Changing a minibinder against CheW

The target is the bacterial purine-binding chemotaxis protein CheW.

Target sequence: MQYLTFHLAGEEYAIGILQVKEIIEYDALTKVPMTPPWIRGVLNLRGSVVPVIDLAVKFGQPESPVGKRTCIVIVGVDLGGERTVMGVVADAVSQVMELPPEEITAPPAFGTKIRTDFLKGMGKAGKKFVLILDTDRVLSADELQVVASLQETTEPNRRPGADVSTQNREQGR

Starting binder sequence: DEELRELILDLFIEGFKKKTNDPREIKKSDIYQRMVEGPEDDRVFAFFRFKYLGKEQRAIITYDRESGNYKLYLLPD

Co-folded model of the target and the binder:
Amino acid sequence: MQYLTFHLAGEEYAIGILQVKEIIEYDALTKVPMTPPWIRGVLNLRGSVVPVIDLAVKFGQPESPVGKRTCIVIVGVDLGGERTVMGVVADAVSQVMELPPEEITAPPAFGTKIRTDFLKGMGKAGKKFVLILDTDRVLSADELQVVASLQETTEPNRRPGADVSTQNREQGR
Amino acid sequence: DEELRELILDLFIEGFKKKTNDPREIKKSDIYQRMVEGPEDDRVFAFFRFKYLGKEQRAIITYDRESGNYKLYLLPD
């Protein structure tokens, strides 16, 4: 199975390549107040609002600085049979690699820096390991609702006619 | 770099013909291309979205500036 690998905060992660919808250069994101700190912001992708998450922050580390190679990997995720998309910040994309099942091990027993509930396993890349992400489990159902709510901000909350009809009757036109 | 972008686009078109064994040419105007730098200055990743046989498909090229070599990865679905 083929994987796209990327660097983030000194670790190398892998995502199944079929989950990758797009790879784009990092550009300024729109900050959304009152979102969790691991939501780095939102971007506009051809008229759609795409939330961008920072896995380093979600794993309890500070945000990596934006550099020349910083990019956003747009991934497809499935929540209970519904498709959505999100962006993942990467310090750099690294390679495309094949990982046969015999080169994939279970994630380690719980460690302080690696949240194993987000991982499918660990793969070998020469003498190094890559952390294989489970993109469907990186966000909980509640967290995915926060993501989905950001895409609904374009609908009006109230009808304009209530205010206009009051003023029109006062004017007596 | 516009020259590098056009070179990699040409590599995609020729590489796709080889992989699919299909002489039908994809028009450049039907291909969406983004490029990002790899962790070293000699590697470039190009992402493609394009329509083929009525379906939207994706592909990745990894390109090595030093050797001029590339690899094409087709992403069906």

Every structure and binding effect described here is predicted by computation, not measured.

Step 1. The binder changes from L to K at position 7, and the result scores above the starting design. This position lies in the first helix, and neither side chain keeps a lasting contact with the target, so the contacts do not explain the gain. K7 is carried forward.

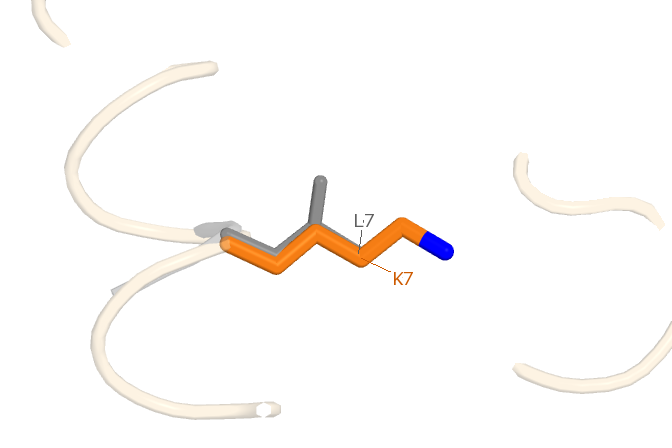
L to K at position 7, with no target residue near enough to draw; close-ups show old side chains in gray, new ones in orange and target residues in blue. Here and below, any dashes link polar atoms that lie close in one sampled model; the text counts only contacts that most of the models share.

Step 2. Changing R to M at position 43 and F to M at position 45 is predicted to be damaging. In the binder's second strand, R43 hydrogen-bonds to the backbone of target S94, while F45 rests against target L4, V93, S94 and Q95. M43 has no lasting partner, and M45 loses S94. The missing bond or the missing ring could be responsible, and both changes are dropped.

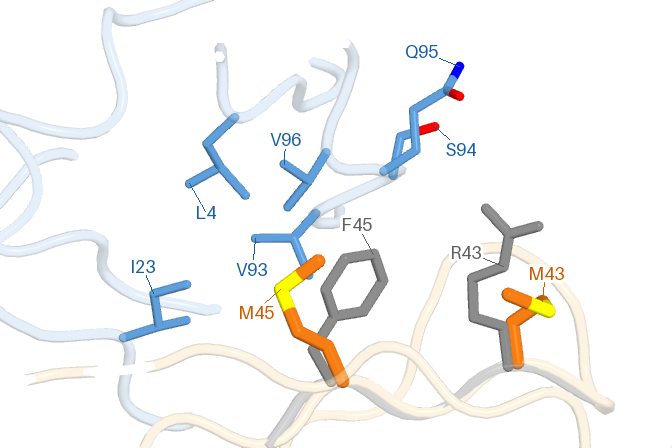
R to M at position 43 and F to M at position 45, with target L4, I23 and V93 to V96.

Step 3. With L to R at position 75, predicted affinity falls sharply. L75, in the binder's last loop, lies against target I17. The arginine instead contacts target L18 and hydrogen-bonds to its backbone, but brings a positive charge near target K21. Trading a hydrophobic contact for likely repulsion probably costs more than the new bond returns. L75 stays.

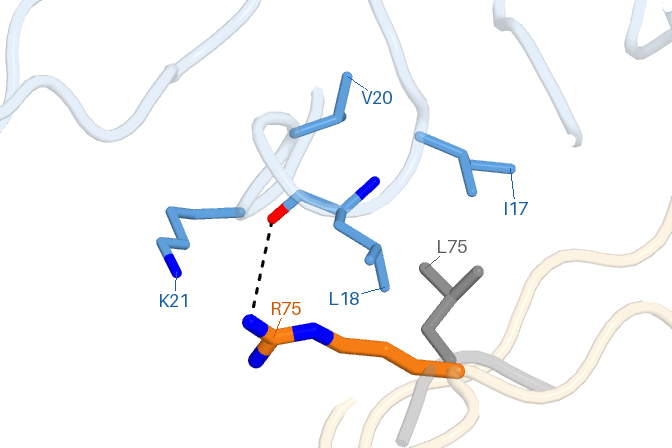
L to R at position 75, with target I17, L18, V20 and K21.

Step 4. The change from R to L at position 58 scores far below the best design so far. From the binder's third strand, R58 hydrogen-bonds to the backbone of target V20, despite sitting near the like charge of target K21. Leucine removes that repulsion but cannot make the bond, and the binder no longer has a reliable predicted placement. The bond seems to matter more, and R58 stays.

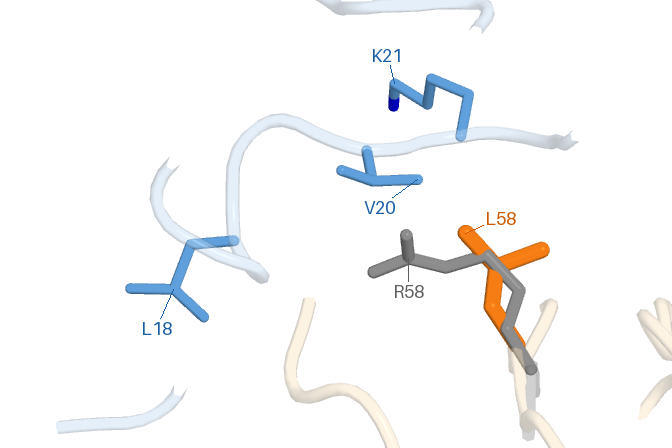
R to L at position 58, with target L18, V20 and K21.

Step 5. Together, R to Q at position 58 and Y to R at position 73 are predicted to be severely damaging. Glutamine can donate hydrogen bonds, but it is shorter than arginine and may not reach target V20. In the binder's fourth strand, a charged side chain replaces the ring that lies against target V96. The modelled complex is too uncertain to interpret, and neither change can be blamed alone. Both are discarded.

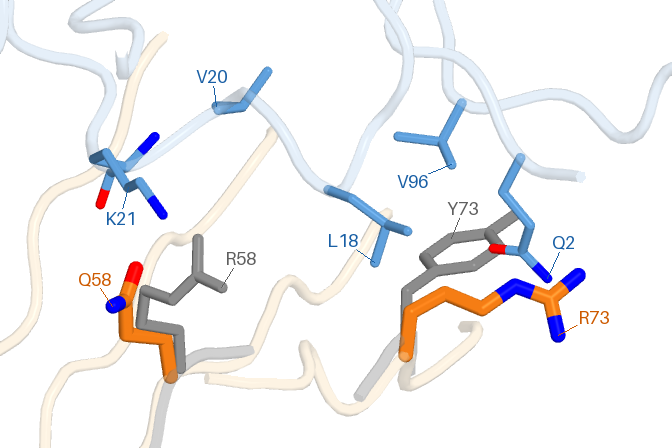
R to Q at position 58 and Y to R at position 73, with target Q2, L18, V20, K21 and V96.

Step 6. When G to A at position 38 is combined with R to F at position 58, predicted affinity falls steeply. The backbone of binder G38, in a loop, hydrogen-bonds to target R69, and phenylalanine cannot replace the bond from binder R58 to target V20. No dependable binding arrangement emerges. Since losing R58 may be enough to cause this, we learn little about alanine at position 38. Neither change is kept.

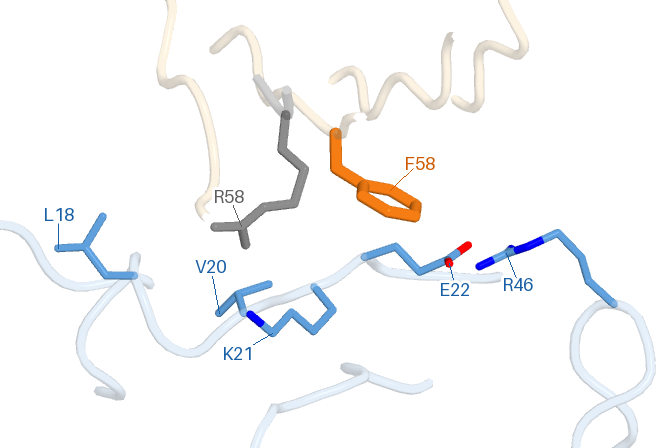
R to F at position 58, with target L18, V20, K21, E22 and R46.

Step 7. A change from Y to I at position 73 scores below the best design so far. Isoleucine still touches target V96, but binder Y32 loses its packing with target E22, binder R49 its bond to the target K21 backbone, and binder I60 its contact with target I17. A branched side chain may seat the sheet less well than a flat ring does. Y73 remains.

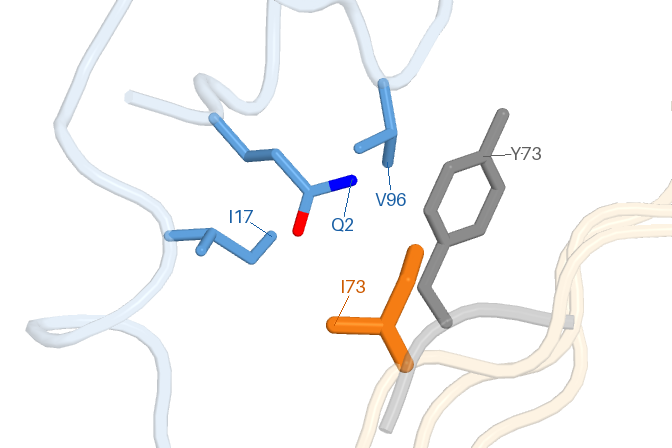
Y to I at position 73, with target Q2, I17 and V96.

Step 8. R to M at position 58 is predicted to be highly damaging. Methionine is long and flexible like arginine, yet it has no donor for the backbone of target V20, and the model cannot settle on where the binder sits. Together with step 4, this suggests that arginine's hydrogen-bonding tip is what counts. R58 is retained.

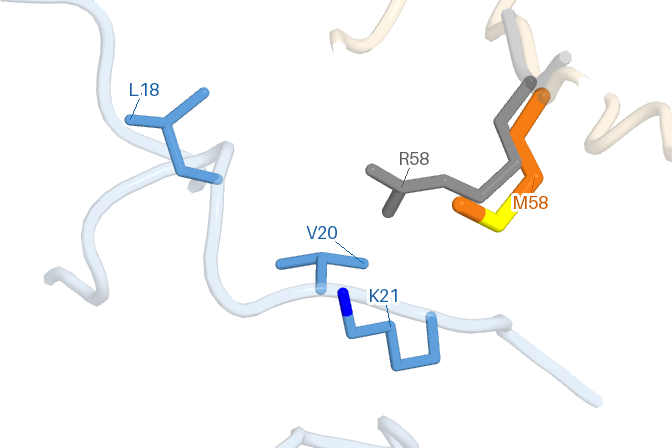
R to M at position 58, with target L18, V20 and K21.

Step 9. The pair V to K at position 36 and F to R at position 47 scores far below the best design so far. V36, in the binder's first strand, nestles against target I23, I24 and E25, while F47, in the second, covers target K21 and E22. Long charged side chains probably suit these close-packed spots poorly, but the variant has no trustworthy placement and the two effects cannot be separated. Both changes are dropped.

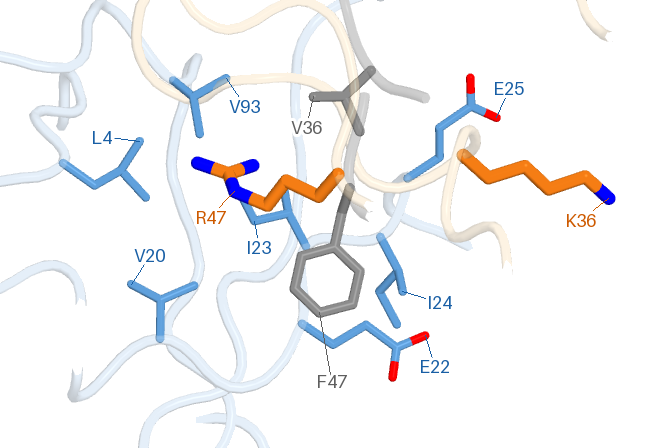
V to K at position 36 and F to R at position 47, laid onto the earlier design's pose, with target L4, V20, E22 to E25 and V93.

Step 10. Predicted affinity rises with T to E at position 62. In the binder's third strand, threonine only grazes target V96, and the longer glutamate brushes both Q95 and V96. Binder V36 also gains contact with target V93. These small differences do not clearly account for the improvement. E62 joins K7 in the best design so far.

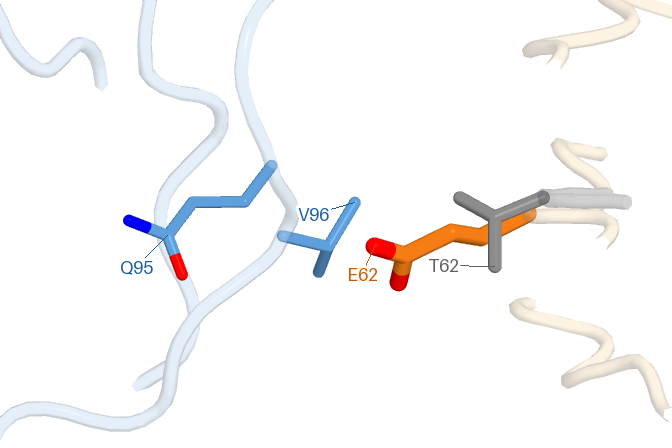
T to E at position 62, with target Q95 and V96.

Step 11. Changing F to Q at position 47 is predicted to be damaging. Glutamine touches target I23 and hydrogen-bonds to its backbone, but gives up the ring's contacts with target K21 and E22. Charged residues have nonpolar stems that a ring can cover, and that coverage appears to be worth more than the added bond. F47 stays.

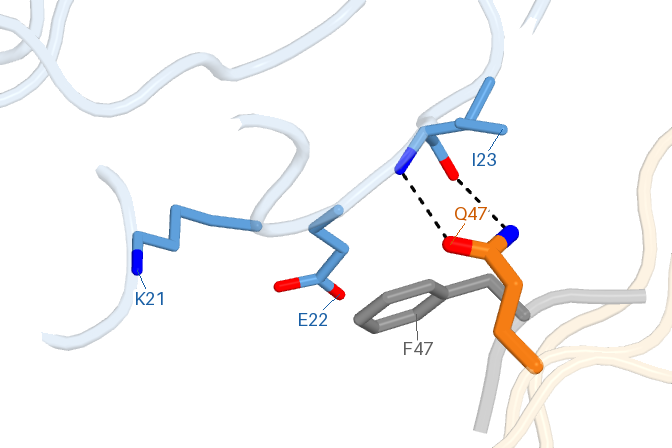
F to Q at position 47, with target K21, E22 and I23.

Step 12. With L to F at position 75, the binder scores above the best design so far. Phenylalanine keeps leucine's contact with target I17 and extends to target V20. Among other shifts, binder I60 meets target V96 and binder R34 forms a salt bridge with target E22. A larger nonpolar side chain plausibly fills this hydrophobic patch better, which also fits the result for arginine in step 3. F75 is carried forward.

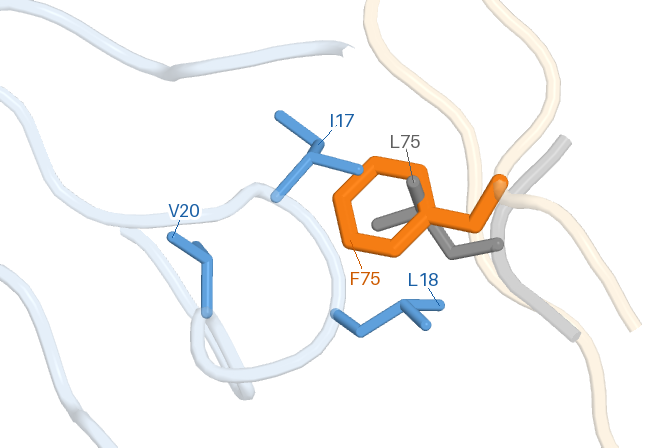
L to F at position 75, with target I17, L18 and V20.

Step 13. E to L at position 2 is predicted to be tolerated, with little difference either way. Neither residue engages the target from this spot in the binder's first helix. The bond from binder R43 to the target S94 backbone disappears without evident cost, which suggests it is dispensable. E2 is retained.

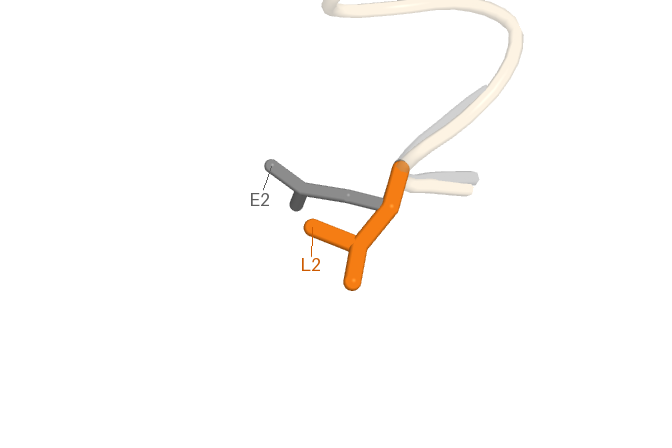
E to L at position 2, with no target residue near enough to draw.

Step 14. Predicted affinity holds about level after P to Y at position 76. Proline, in the binder's last loop, rests on target I17 and L18, whereas tyrosine only skims L18. This position seems less demanding than its neighbor at 75. With nothing gained, P76 stays.

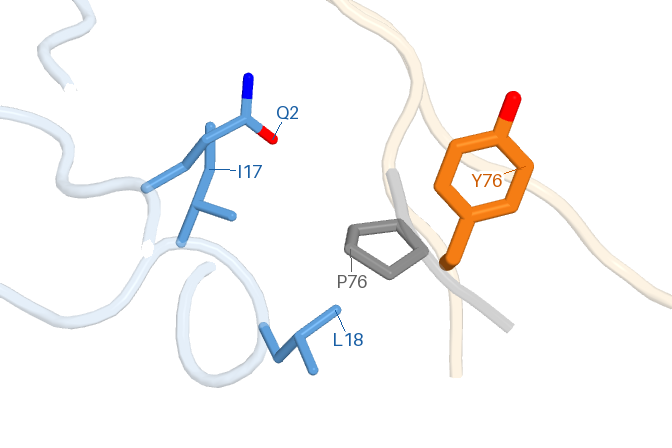
P to Y at position 76, with target Q2, I17 and L18.

Step 15. For F to Y at position 45, predicted affinity falls a long way. Tyrosine keeps the contacts with target V93, S94 and Q95 and adds a hydrogen bond to the S94 backbone. Meanwhile binder R43 loses its bond to that backbone, and binder E62 loses one it has been making to the target V96 backbone. The hydroxyl may disturb a snug fit, though the contacts do not fully explain so large a drop. F45 remains.

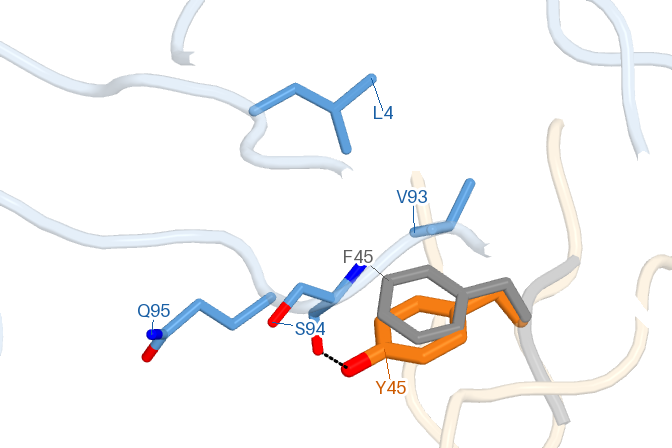
F to Y at position 45, with target L4, V93, S94 and Q95.

Step 16. The variant with F to I at position 47 scores far below the best design so far. Isoleucine still meets target E22 and I23 but not K21, and binder E62 loses its bond to target V96. Being hydrophobic is apparently not enough here. Both this variant and the glutamine of step 11 lose K21, which points to the reach of the flat ring. F47 is kept.

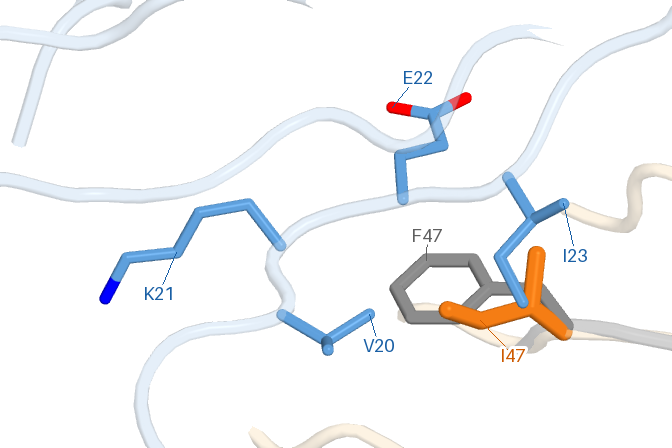
F to I at position 47, with the old binder laid onto the new pose and target V20 to I23 drawn.

Step 17. Making P to A at position 39 along with Y to H at position 73 is predicted to be advantageous. In the binder's loop, A39 keeps proline's contact with target S94 and its backbone bond to target R69, and adds a backbone-to-backbone hydrogen bond with target V93. Unlike proline, alanine has a backbone NH to donate. H73 keeps a ring against target V96. The gain comes despite the loss of binder R43's and E62's hydrogen bonds and binder D41's salt bridge to target K68. The new bond is a plausible cause, but neither change is tested alone. Both are carried forward.

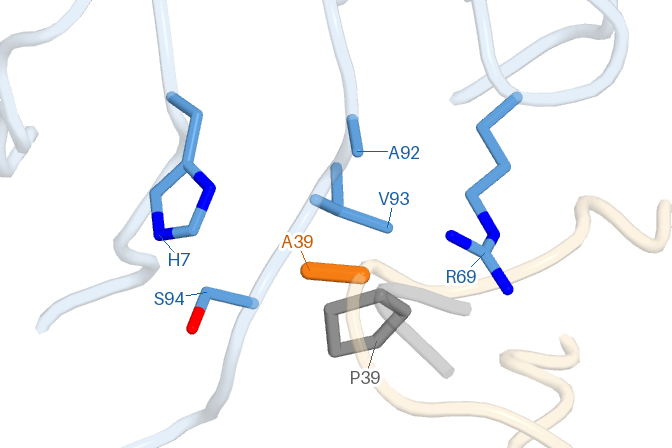
P to A at position 39, with target H7, R69, A92, V93 and S94.

Step 18. G to E at position 38 is predicted to be strongly damaging. The backbone bond to target R69 survives, but neighboring binder A39 loses its bond to target V93 and its contact with S94. Glycine allows backbone angles that other residues resist, so glutamate probably reshapes the loop. A new bond from binder E40 to target H7 does not compensate, and G38 stays.

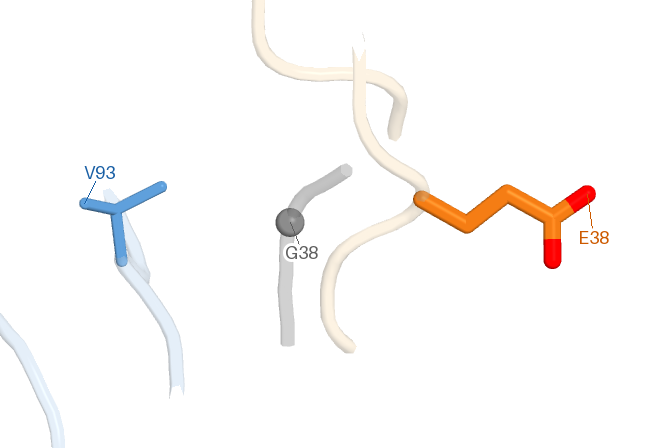
G to E at position 38, with target V93.

The best design overall is the one from step 17, which carries K7, A39, E62, H73 and F75. It scores far above the starting design, and its interface is predicted with confidence.

Final binder sequence: DEELREKILDLFIEGFKKKTNDPREIKKSDIYQRMVEGAEDDRVFAFFRFKYLGKEQRAIIEYDRESGNYKLHLFPD

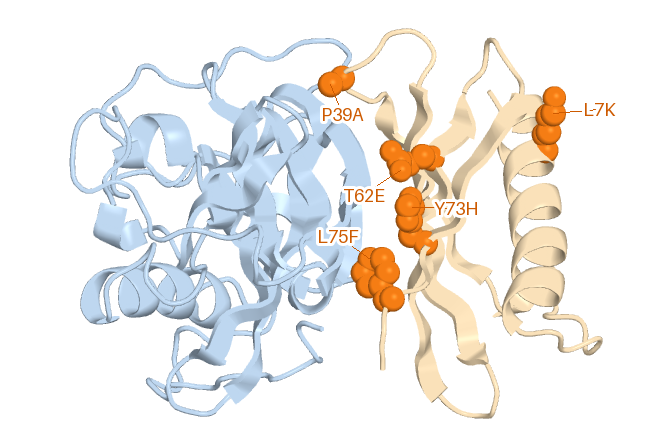
The whole final complex, with the target in pale blue, the binder in pale orange and side chains that differ from the start as orange spheres.

The predictions favor a binder that combines close packing with hydrogen bonds to CheW's exposed backbone. Binder position 58 favors arginine, bonded to target V20. Phenylalanine is preferred at 45, against target V93 to Q95, at 47, across target K21 and E22, and at 75, on target I17 and V20. Position 73 does best with a ring beside target V96. The loop facing target R69 and V93 favors glycine at 38 and, judging from a paired change, alanine at 39. Binder V36 against target I23 to E25, and Y32 and R49 bonded to target E22 and K21, complete the main contacts, though none is tested alone. K7 and E62 are favored for reasons that remain unclear.

The predictions argue against replacing R58, putting a positive charge at 75 near target K21, adding a hydroxyl at 45, removing the ring at 47 or 73, and placing glutamate at 38. An extra hydrogen bond is no guarantee of a predicted gain: at positions 45, 47 and 75, the side chains that add one all score below the nonpolar residues they replace.